Client: This site poses a mixed problem. Its middle is greasy, with leucine, methionine, proline and small alanines, while acidic residues and an arginine sit around it. A binder has to cover the greasy part without crowding it and still satisfy the charges. The target is an EthD family reductase from Pseudonocardia sp., possibly one domain of it, and the binder is a 73-residue helical miniprotein. Here are the two chains.

Target sequence: MTADHLPEVFVSVTLTVLYNPPADPATFDKHYDDVHAPLAAKISGLESFTLVRPGPGPDGSAPQYHLIATLTFPSQEAMAEAMASPEGRAATDDLPNFAMAGATMLVGERTVVV

Starting binder sequence: QLSASEIVEEFYDFIYEAVLSVLEKKVKERKNPEFVERLFKLLEEALKEYSSEVTAYYRQRFLKIIRMFKKQQ

The predicted pose of the binder on its target:
């Protein structure tokens, strides 16, 4: 790890949203892709915005989450400003249109190992 | 299965807690006043729109943080 060669440390922050399985996965996916992701992508200050769509487990079991969204910001300040912004609010206001099964939201510091 | 209001309330509780925690920390540390002022304006806009018990709670926390910041000036 070469991070100790840097005189200053930038602590990036990740907002992770884990969406519970919806009653109608196809409708969820269409709205997310056509409407929600474009809204979230307008949030200023994003370093990255990625999605994981879990598949069945090795034993064929259904996944615990339907979709996992990860939004990374360069700092706690950038994340707070983004979440309070009109673009952040527009993304949040869209959630009732597709996330009726609920979701878990997590915020944490991001550490790069490789 | 959540209602529309439950979904919005749950996510905004998380968001307001997260945002106000960052704001309060910077005010207490006396750090980054330009960021603090920008975030004040964004939160003022966000909290104006509707009056609800959830919004009222976060508005009171926000006002306490504003008073703390102005006392430092």
């Amino acid at each position: 790890m070469t991070a100790d060669h840097l005189p200053e440390v930038f602590v990036s922050v990740t907002l992770t949203v884990l969406y519970n399985p919806p009653a109608d996965p196809a409708t969820f996916d269409k709205h997310y892709d056509d409407v929600h992701a474009p809204l979230a992508a307008k949030i200023s200050g994003l370093e990255s915005f990625t999605l994981v769509r879990p598949g069945p487990g090795p034993d064929g079991s259904a996944p615990q989450y339907h979709l996992i969204a990860t939004l990374t910001f360069p700092s706690q300040e950038a994340m707070a400003e983004a979440m309070a912004s009109p673009e952040g609010r527009a993304a949040t206001d869209d959630l009732p249109n597709f996330a009726m099964a609920g979701a878990t939201m997590l915020v944490g510091e991001r550490t790069v190992v490789v | 299965q959540l209602s529309a209001s439950e979904i919005v309330e749950e996510f905004y509780d998380f968001i307001y807690e997260a945002v106000l925690s960052v704001l309060e920390k910077k005010v207490k540390e006396r750090k980054n006043p330009e960021f603090v002022e920008r975030l004040f304006k964004l939160l003022e806009e966000a909290l104006k729109e509707y009056s609800s018990e959830v919004t009222a709670y976060y508005r009171q926390r926000f006002l306490k943080i504003i008073r703390m910041f102005k006392k430092q000036q």

What should I keep in mind about the evidence?

Consultant: Structures and outcomes alike are computed by a prediction model, not measured, so whether any of these designs really binds is unknown. The starting binder is the first working design. Its helix 1 lies along the target's Leu95, Pro96, Met83 and Ala80, and its helix 2 covers Glu81 and Ala84. Binder Lys26 pairs with target Glu77, and binder Arg38 with target Glu81.

Client: Take the first variant, phenylalanine 11 to arginine, in helix 1. What happens?

Consultant: It is predicted to be harmful, so the working design stays as it is. Phe11 lies against the target's Leu95, Ala103 and Met105. Arg11 keeps Leu95 and Met105, gives up Ala103 and reaches Thr92. Nearby, binder Tyr12 loses its hydrogen bond to the backbone of Arg89. A likely reason is that a charged side chain gains little among such nonpolar neighbours.

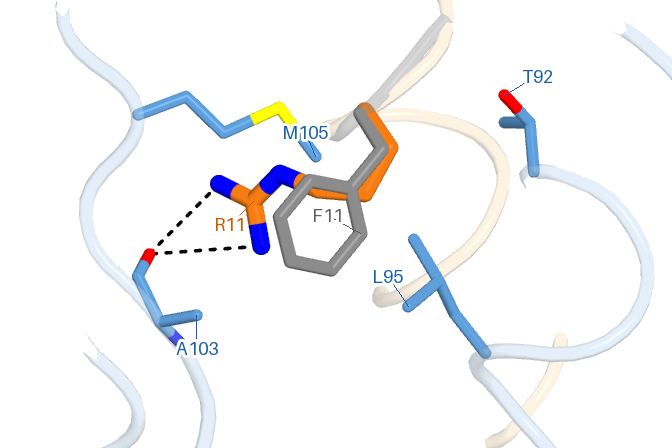
Phenylalanine 11 to arginine, with the old side chain in gray, the new one in orange and the target's Thr92, Leu95, Ala103 and Met105 in blue. These views use one predicted model apiece and draw its polar contacts as dashes; the text follows the consensus of the predictions, so the two can differ.

Client: Next, further along helix 1, valine 19 to tyrosine?

Consultant: This mutation comes out far behind in the prediction, and the working design is unchanged. Val19 touches only the target's Ala80. Tyr19 touches Ala80, Met83 and Ala84, and its side chain also hydrogen-bonds to the backbone of Met83 and Ala84. So the contact list grows while the predicted binding gets much worse. Perhaps the ring is too big for a spot that a small valine fills; Tyr12 also loses its bond to the Arg89 backbone.

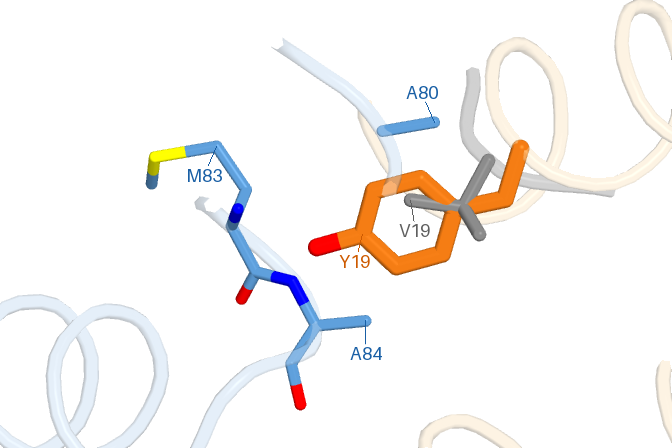
Valine 19 to tyrosine, beside the target's Ala80, Met83 and Ala84.

Client: And lysine 25 to arginine, near the end of helix 1?

Consultant: Harmless, with no real change predicted, and the working design is kept. Lys25 only grazes the target's Gln76, whereas Arg25 forms a hydrogen bond with it. Both side chains are long and positively charged, so the swap is a mild one, and the extra bond seems to add little at this spot.

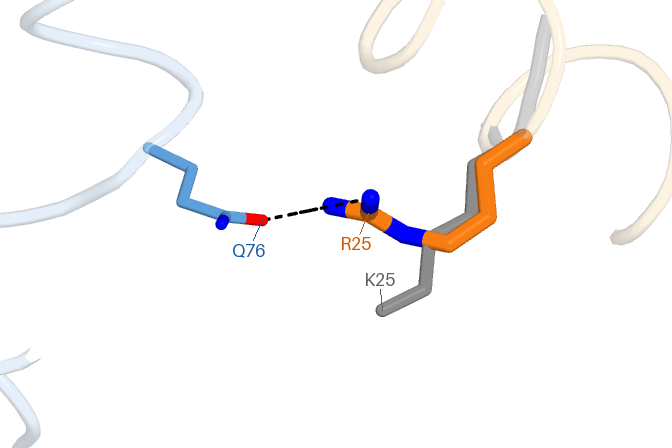
Lysine 25 to arginine, beside the target's Gln76.

Client: Now helix 2: leucine 43 to valine?

Consultant: The prediction barely moves, so this one is harmless and is not carried forward. Leu43 rests against the target's Ala84, and the shorter Val43 has no lasting contact with the target. Binder Val22 picks up a contact with Glu77. The likely inference is that Leu43 contributes little to the interface, since losing its one contact costs nothing noticeable.

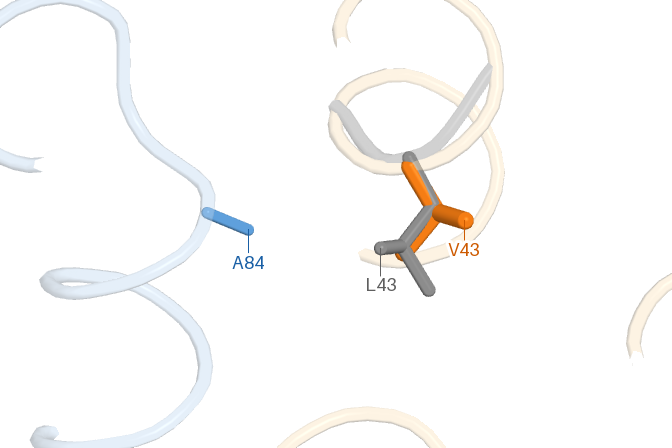
Leucine 43 to valine, beside the target's Ala84.

Client: Leucine 39 to phenylalanine, also in helix 2?

Consultant: Strongly harmful, by the prediction, and the working design stands. Leu39 sits on the target's Ala80. Phe39 still touches Ala80 and adds Glu81 and Ala84, yet binder Tyr12 loses its hydrogen bond to the Arg89 backbone. As with tyrosine 19, more contacts do not mean better predicted binding. A bulky ring may simply be too large where the helices meet the target's alanines.

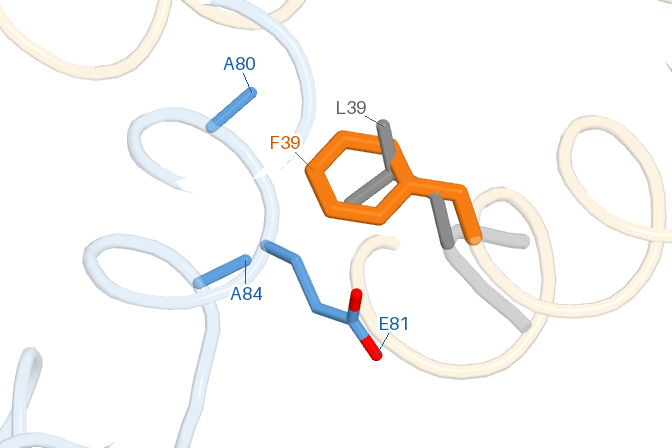
Leucine 39 to phenylalanine, beside the target's Ala80, Glu81 and Ala84.

Client: What about asparagine 32 to glutamine, in the loop between the helices?

Consultant: No meaningful change is predicted; the mutation is harmless, and the working design remains. Asn32 only skims the target's Glu77, and so does Gln32. Both are uncharged and polar and differ by a little length, so it is reasonable that an edge position like this hardly notices.

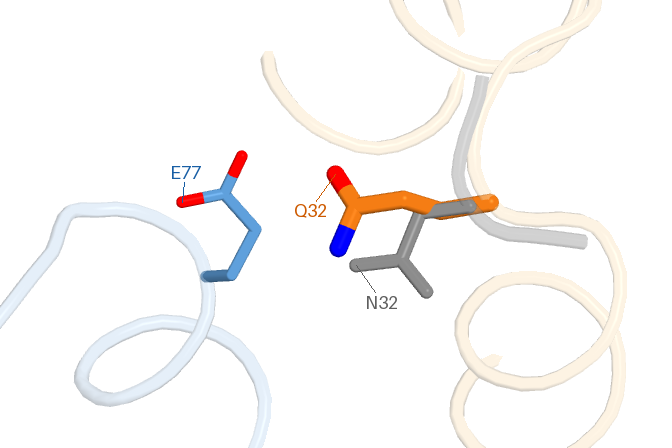
Asparagine 32 to glutamine, beside the target's Glu77.

Client: Back to the start of helix 1, then. Isoleucine 7 to valine?

Consultant: This variant comes out ahead in the prediction, by a clear margin, and becomes the working design. Ile7 lies against the target's Leu95, Pro96 and Met100; Val7 keeps Leu95 and Pro96 but lets go of Met100. Tyr12 also loses its packing against Asp93, though not its hydrogen bonds. The contacts alone do not explain a gain. One possibility is that the slightly smaller side chain fits more easily while staying nonpolar.

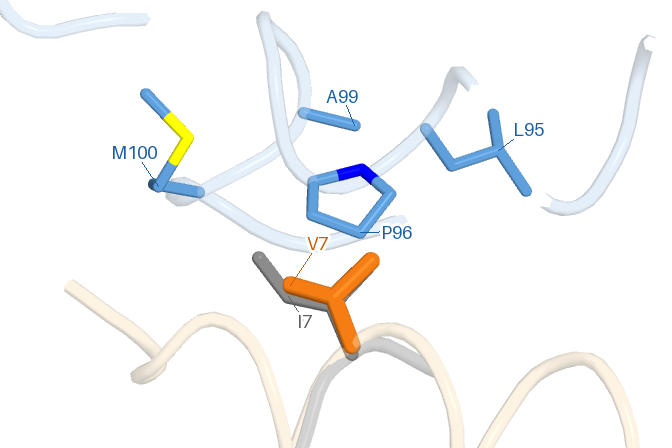
Isoleucine 7 to valine, beside the target's Leu95, Pro96, Ala99 and Met100.

Client: With Val7 in place, how does lysine 25 to arginine do?

Consultant: It is again predicted to be harmless, and the working design keeps Lys25. As before, a lysine that merely grazes the target's Gln76 gives way to an arginine that hydrogen-bonds to it. This time binder Ile15 loses its contact with Thr92. With the same result on two backgrounds, the natural reading is that either positive side chain suits this edge.

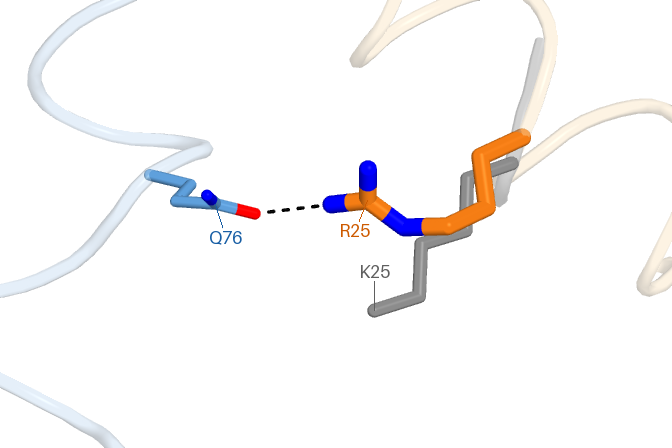
Lysine 25 to arginine in the Val7 background, beside the target's Gln76.

Client: Leucine 42 to phenylalanine, in helix 2?

Consultant: Far behind the working design, which therefore stays. Leu42 touches the target's Glu81 and Ala84. Phe42 keeps both and extends to Ser85 and Pro86, while Val7 regains Met100. Against that, Tyr12 loses its bond to the Arg89 backbone. The aromatic ring may be more bulk than this spot accepts, whatever it gains in reach.

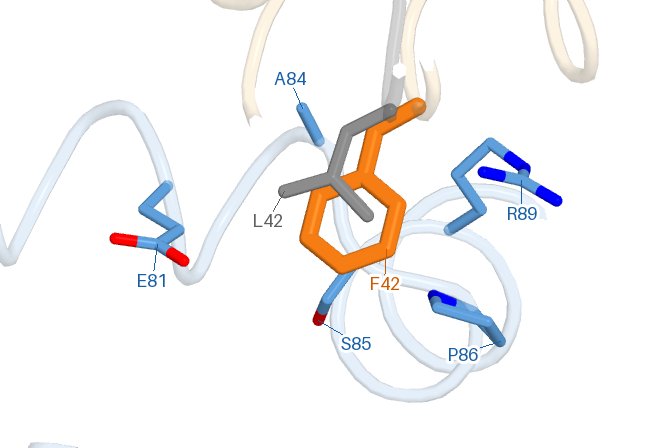
Leucine 42 to phenylalanine, beside the target's Glu81, Ala84, Ser85, Pro86 and Arg89.

Client: And at the same position, leucine 42 to asparagine?

Consultant: Also strongly harmful in the prediction, with no change to the working design. Asn42 holds on to Ala84 but loses Glu81. Elsewhere, Tyr12 loses its bond to the Arg89 backbone and Phe14 its contact with Leu106, while binder Ala4 gains Pro96. Asparagine is shorter and polar, so it probably covers the nonpolar Ala84 less well than leucine does.

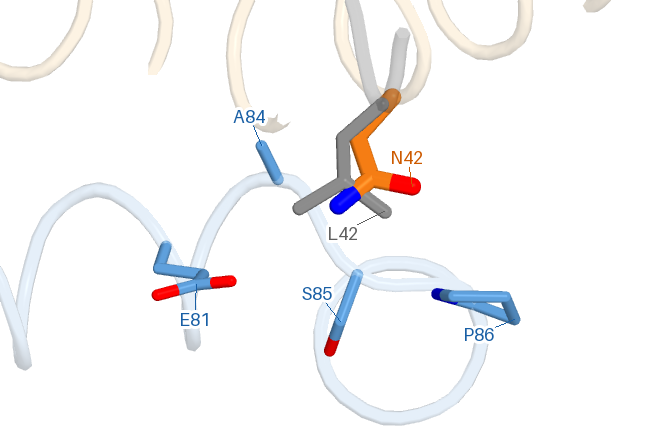
Leucine 42 to asparagine, beside the target's Glu81, Ala84, Ser85 and Pro86.

Client: Phenylalanine 35 to histidine, at the beginning of helix 2?

Consultant: Harmless: the prediction puts it level with the working design, which is retained. Phe35 lies against the target's Glu77, and His35 instead hydrogen-bonds to Glu81. Several other contacts shift. Leu2 loses its backbone pairing with Met100, Val7 loses Pro96, and Tyr12 loses its bond to the Arg89 backbone but packs against Arg89 and Asp93. That last point is instructive, because the Tyr12 bond disappears here without a predicted penalty, so its loss alone cannot account for the poor variants. A polar ring beside acidic residues is a plausible substitute for a greasy one.

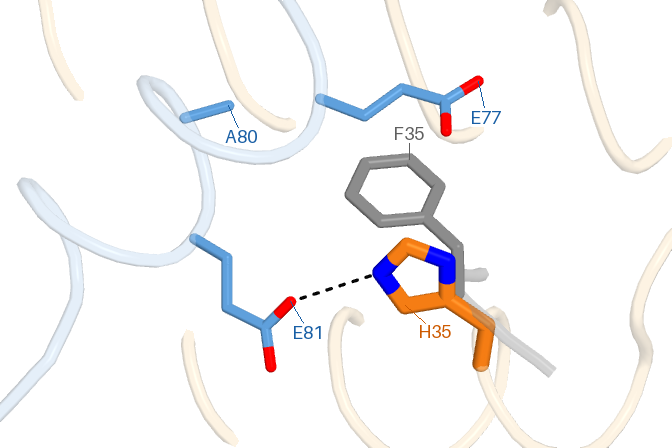
Phenylalanine 35 to histidine, beside the target's Glu77, Ala80 and Glu81.

Client: Valine 22 to serine, in helix 1?

Consultant: Strongly harmful, says the prediction, and the working design is left alone. Val22 packs against the target's Gln76 and Ala80. Ser22 only brushes Gln76 and Glu77 and no longer reaches Ala80, though Ala4 gains Pro96. Serine is small and polar, so the likely loss is the nonpolar cover that valine gives Ala80.

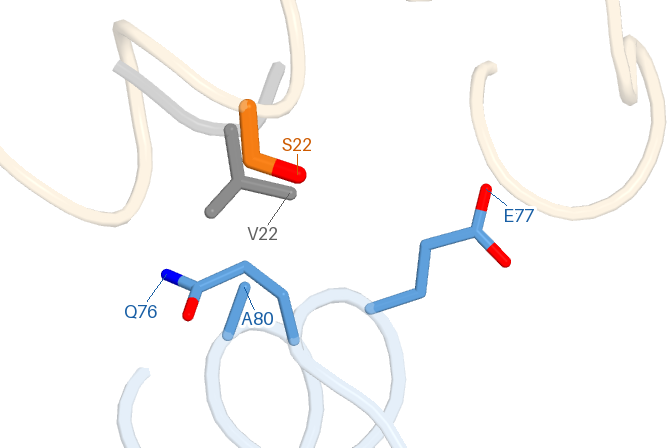
Valine 22 to serine, beside the target's Gln76, Glu77 and Ala80.

Client: Isoleucine 15 to glutamine, in the middle of helix 1?

Consultant: About level with the working design, so harmless, and not adopted. Ile15 contacts the target's Met83 and Thr92. Gln15 gives up Met83 but stays against Thr92 and adds a hydrogen bond to it, while its neighbour Ala18 takes up contact with Met83. The polar gain may roughly offset the nonpolar loss, since threonine can accommodate either kind of partner.

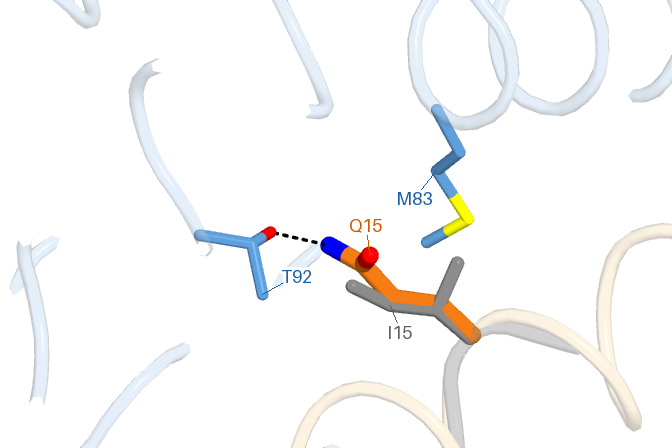
Isoleucine 15 to glutamine, beside the target's Met83 and Thr92.

Client: Leucine 42 to glutamate?

Consultant: Harmful in the prediction, and the working design holds. Glu42 keeps Ala84, loses Glu81 and gains Ser85. Here the charge offers a simple reason: a negative side chain is an unfavourable neighbour for the target's own Glu81, and it is a poor nonpolar cover for Ala84.

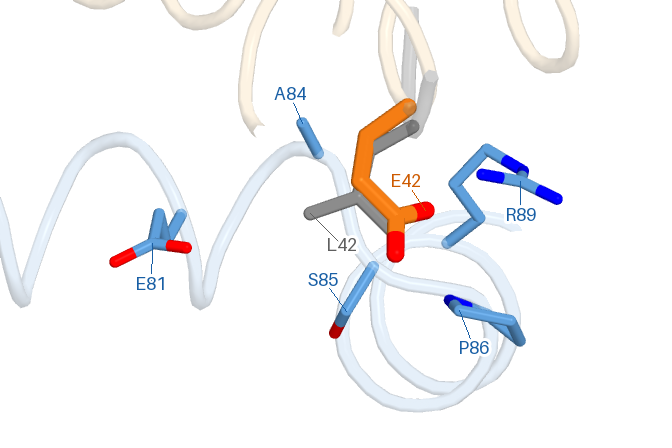
Leucine 42 to glutamate, beside the target's Glu81, Ala84, Ser85, Pro86 and Arg89.

Client: Alanine 46 to valine, one turn further along helix 2?

Consultant: It comes out behind in the prediction, so Ala46 stays in the working design. Both alanine and valine rest against the target's Arg89, and binder Tyr50 even gains a hydrogen bond to Asp93. The contacts do not explain the drop. Valine's extra bulk may be unwelcome here, but that is only a guess.

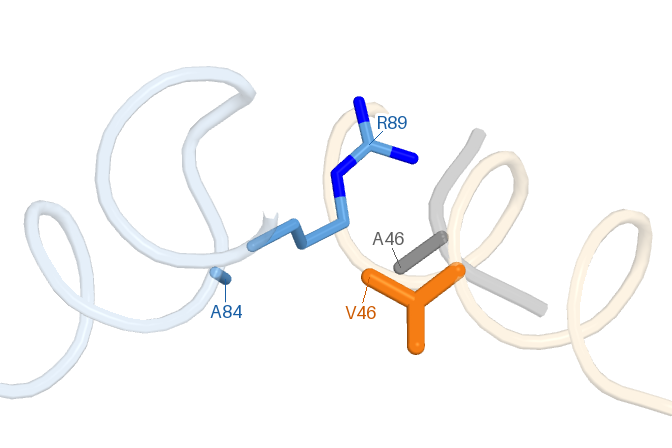
Alanine 46 to valine, beside the target's Ala84 and Arg89.

Client: Phenylalanine 11 to alanine?

Consultant: Predicted to be helpful, clearly so, and it becomes the working design, now with both Val7 and Ala11. In the Val7 background, Phe11 lies against the target's Leu95 and Met105. Ala11 only grazes those two and Thr92. Losing contact and still gaining suggests that the large ring was not a good fit. Alanine is small and nonpolar, so it avoids both the ring's bulk and the charge that arginine brings.

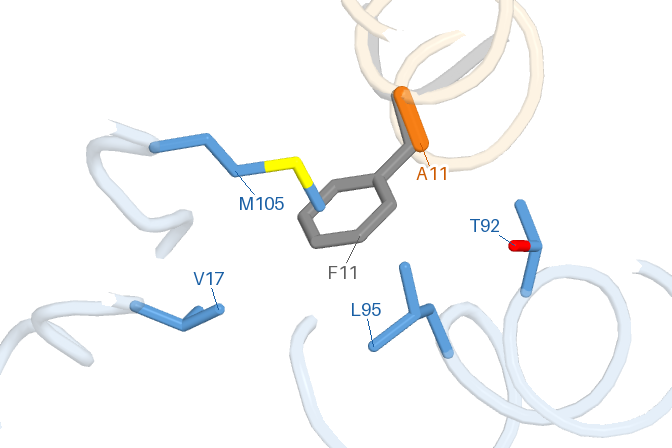
Phenylalanine 11 to alanine, beside the target's Val17, Thr92, Leu95 and Met105.

Client: With Ala11 present, leucine 42 to phenylalanine?

Consultant: Harmful again in the prediction, though less severely than before Ala11, and the working design keeps Leu42. Phe42 once more touches Glu81, Ala84, Ser85 and Pro86. Phe14 gains Leu15, but Phe35 loses Glu81. Tyr12 is not listed as losing its bond to Arg89 this time, so excess bulk at position 42 remains the simplest inference.

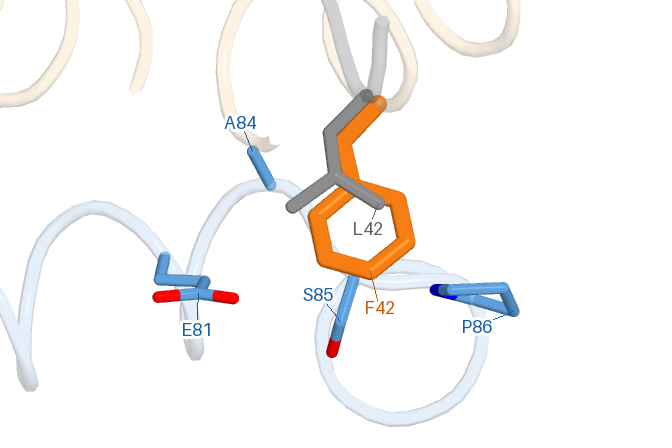
Leucine 42 to phenylalanine in the Val7 and Ala11 background, beside the target's Glu81, Ala84, Ser85 and Pro86.

Client: So which design is best overall?

Consultant: The one carrying isoleucine 7 to valine and phenylalanine 11 to alanine. It is predicted to be far better than the starting binder, and its modelled interface is confident.

Best design sequence: QLSASEVVEEAYDFIYEAVLSVLEKKVKERKNPEFVERLFKLLEEALKEYSSEVTAYYRQRFLKIIRMFKKQQ

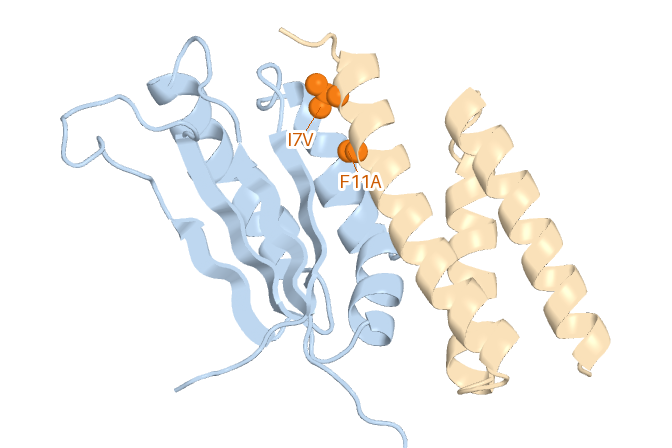
The whole final complex, with the target in pale blue, the binder in pale orange and the side chains that differ from the start as orange spheres.

Client: What, then, does this target want from a binder?

Consultant: The predictions favor compact, nonpolar side chains over the greasy middle. In helix 1, that means valine at 7, against Leu95, Pro96 and Met100; alanine at 11; and valine at 19 and 22, near Ala80. In helix 2, it means leucine at 39 and 42, over Ala80, Glu81 and Ala84, and alanine at 46, beside Arg89.

They disfavor aromatic rings at 19, 39 and 42, even when these add contacts, and polar or charged replacements at 11, 22 and 42. Other positions are more tolerant: 15 takes isoleucine or glutamine, 35 phenylalanine or histidine, 43 leucine or valine, 25 lysine or arginine, and 32 asparagine or glutamine.

The charged and polar partners look worth keeping, though no variant tests them directly: Lys26 with Glu77, Arg38 with Glu81, and Tyr12 with Asp93 and the Arg89 backbone. Phe14, against Met105, Leu106 and Val107, is likewise untested. The broader lesson is to judge a mutation by size and polarity together, because at this site a longer list of contacts often accompanies a worse prediction.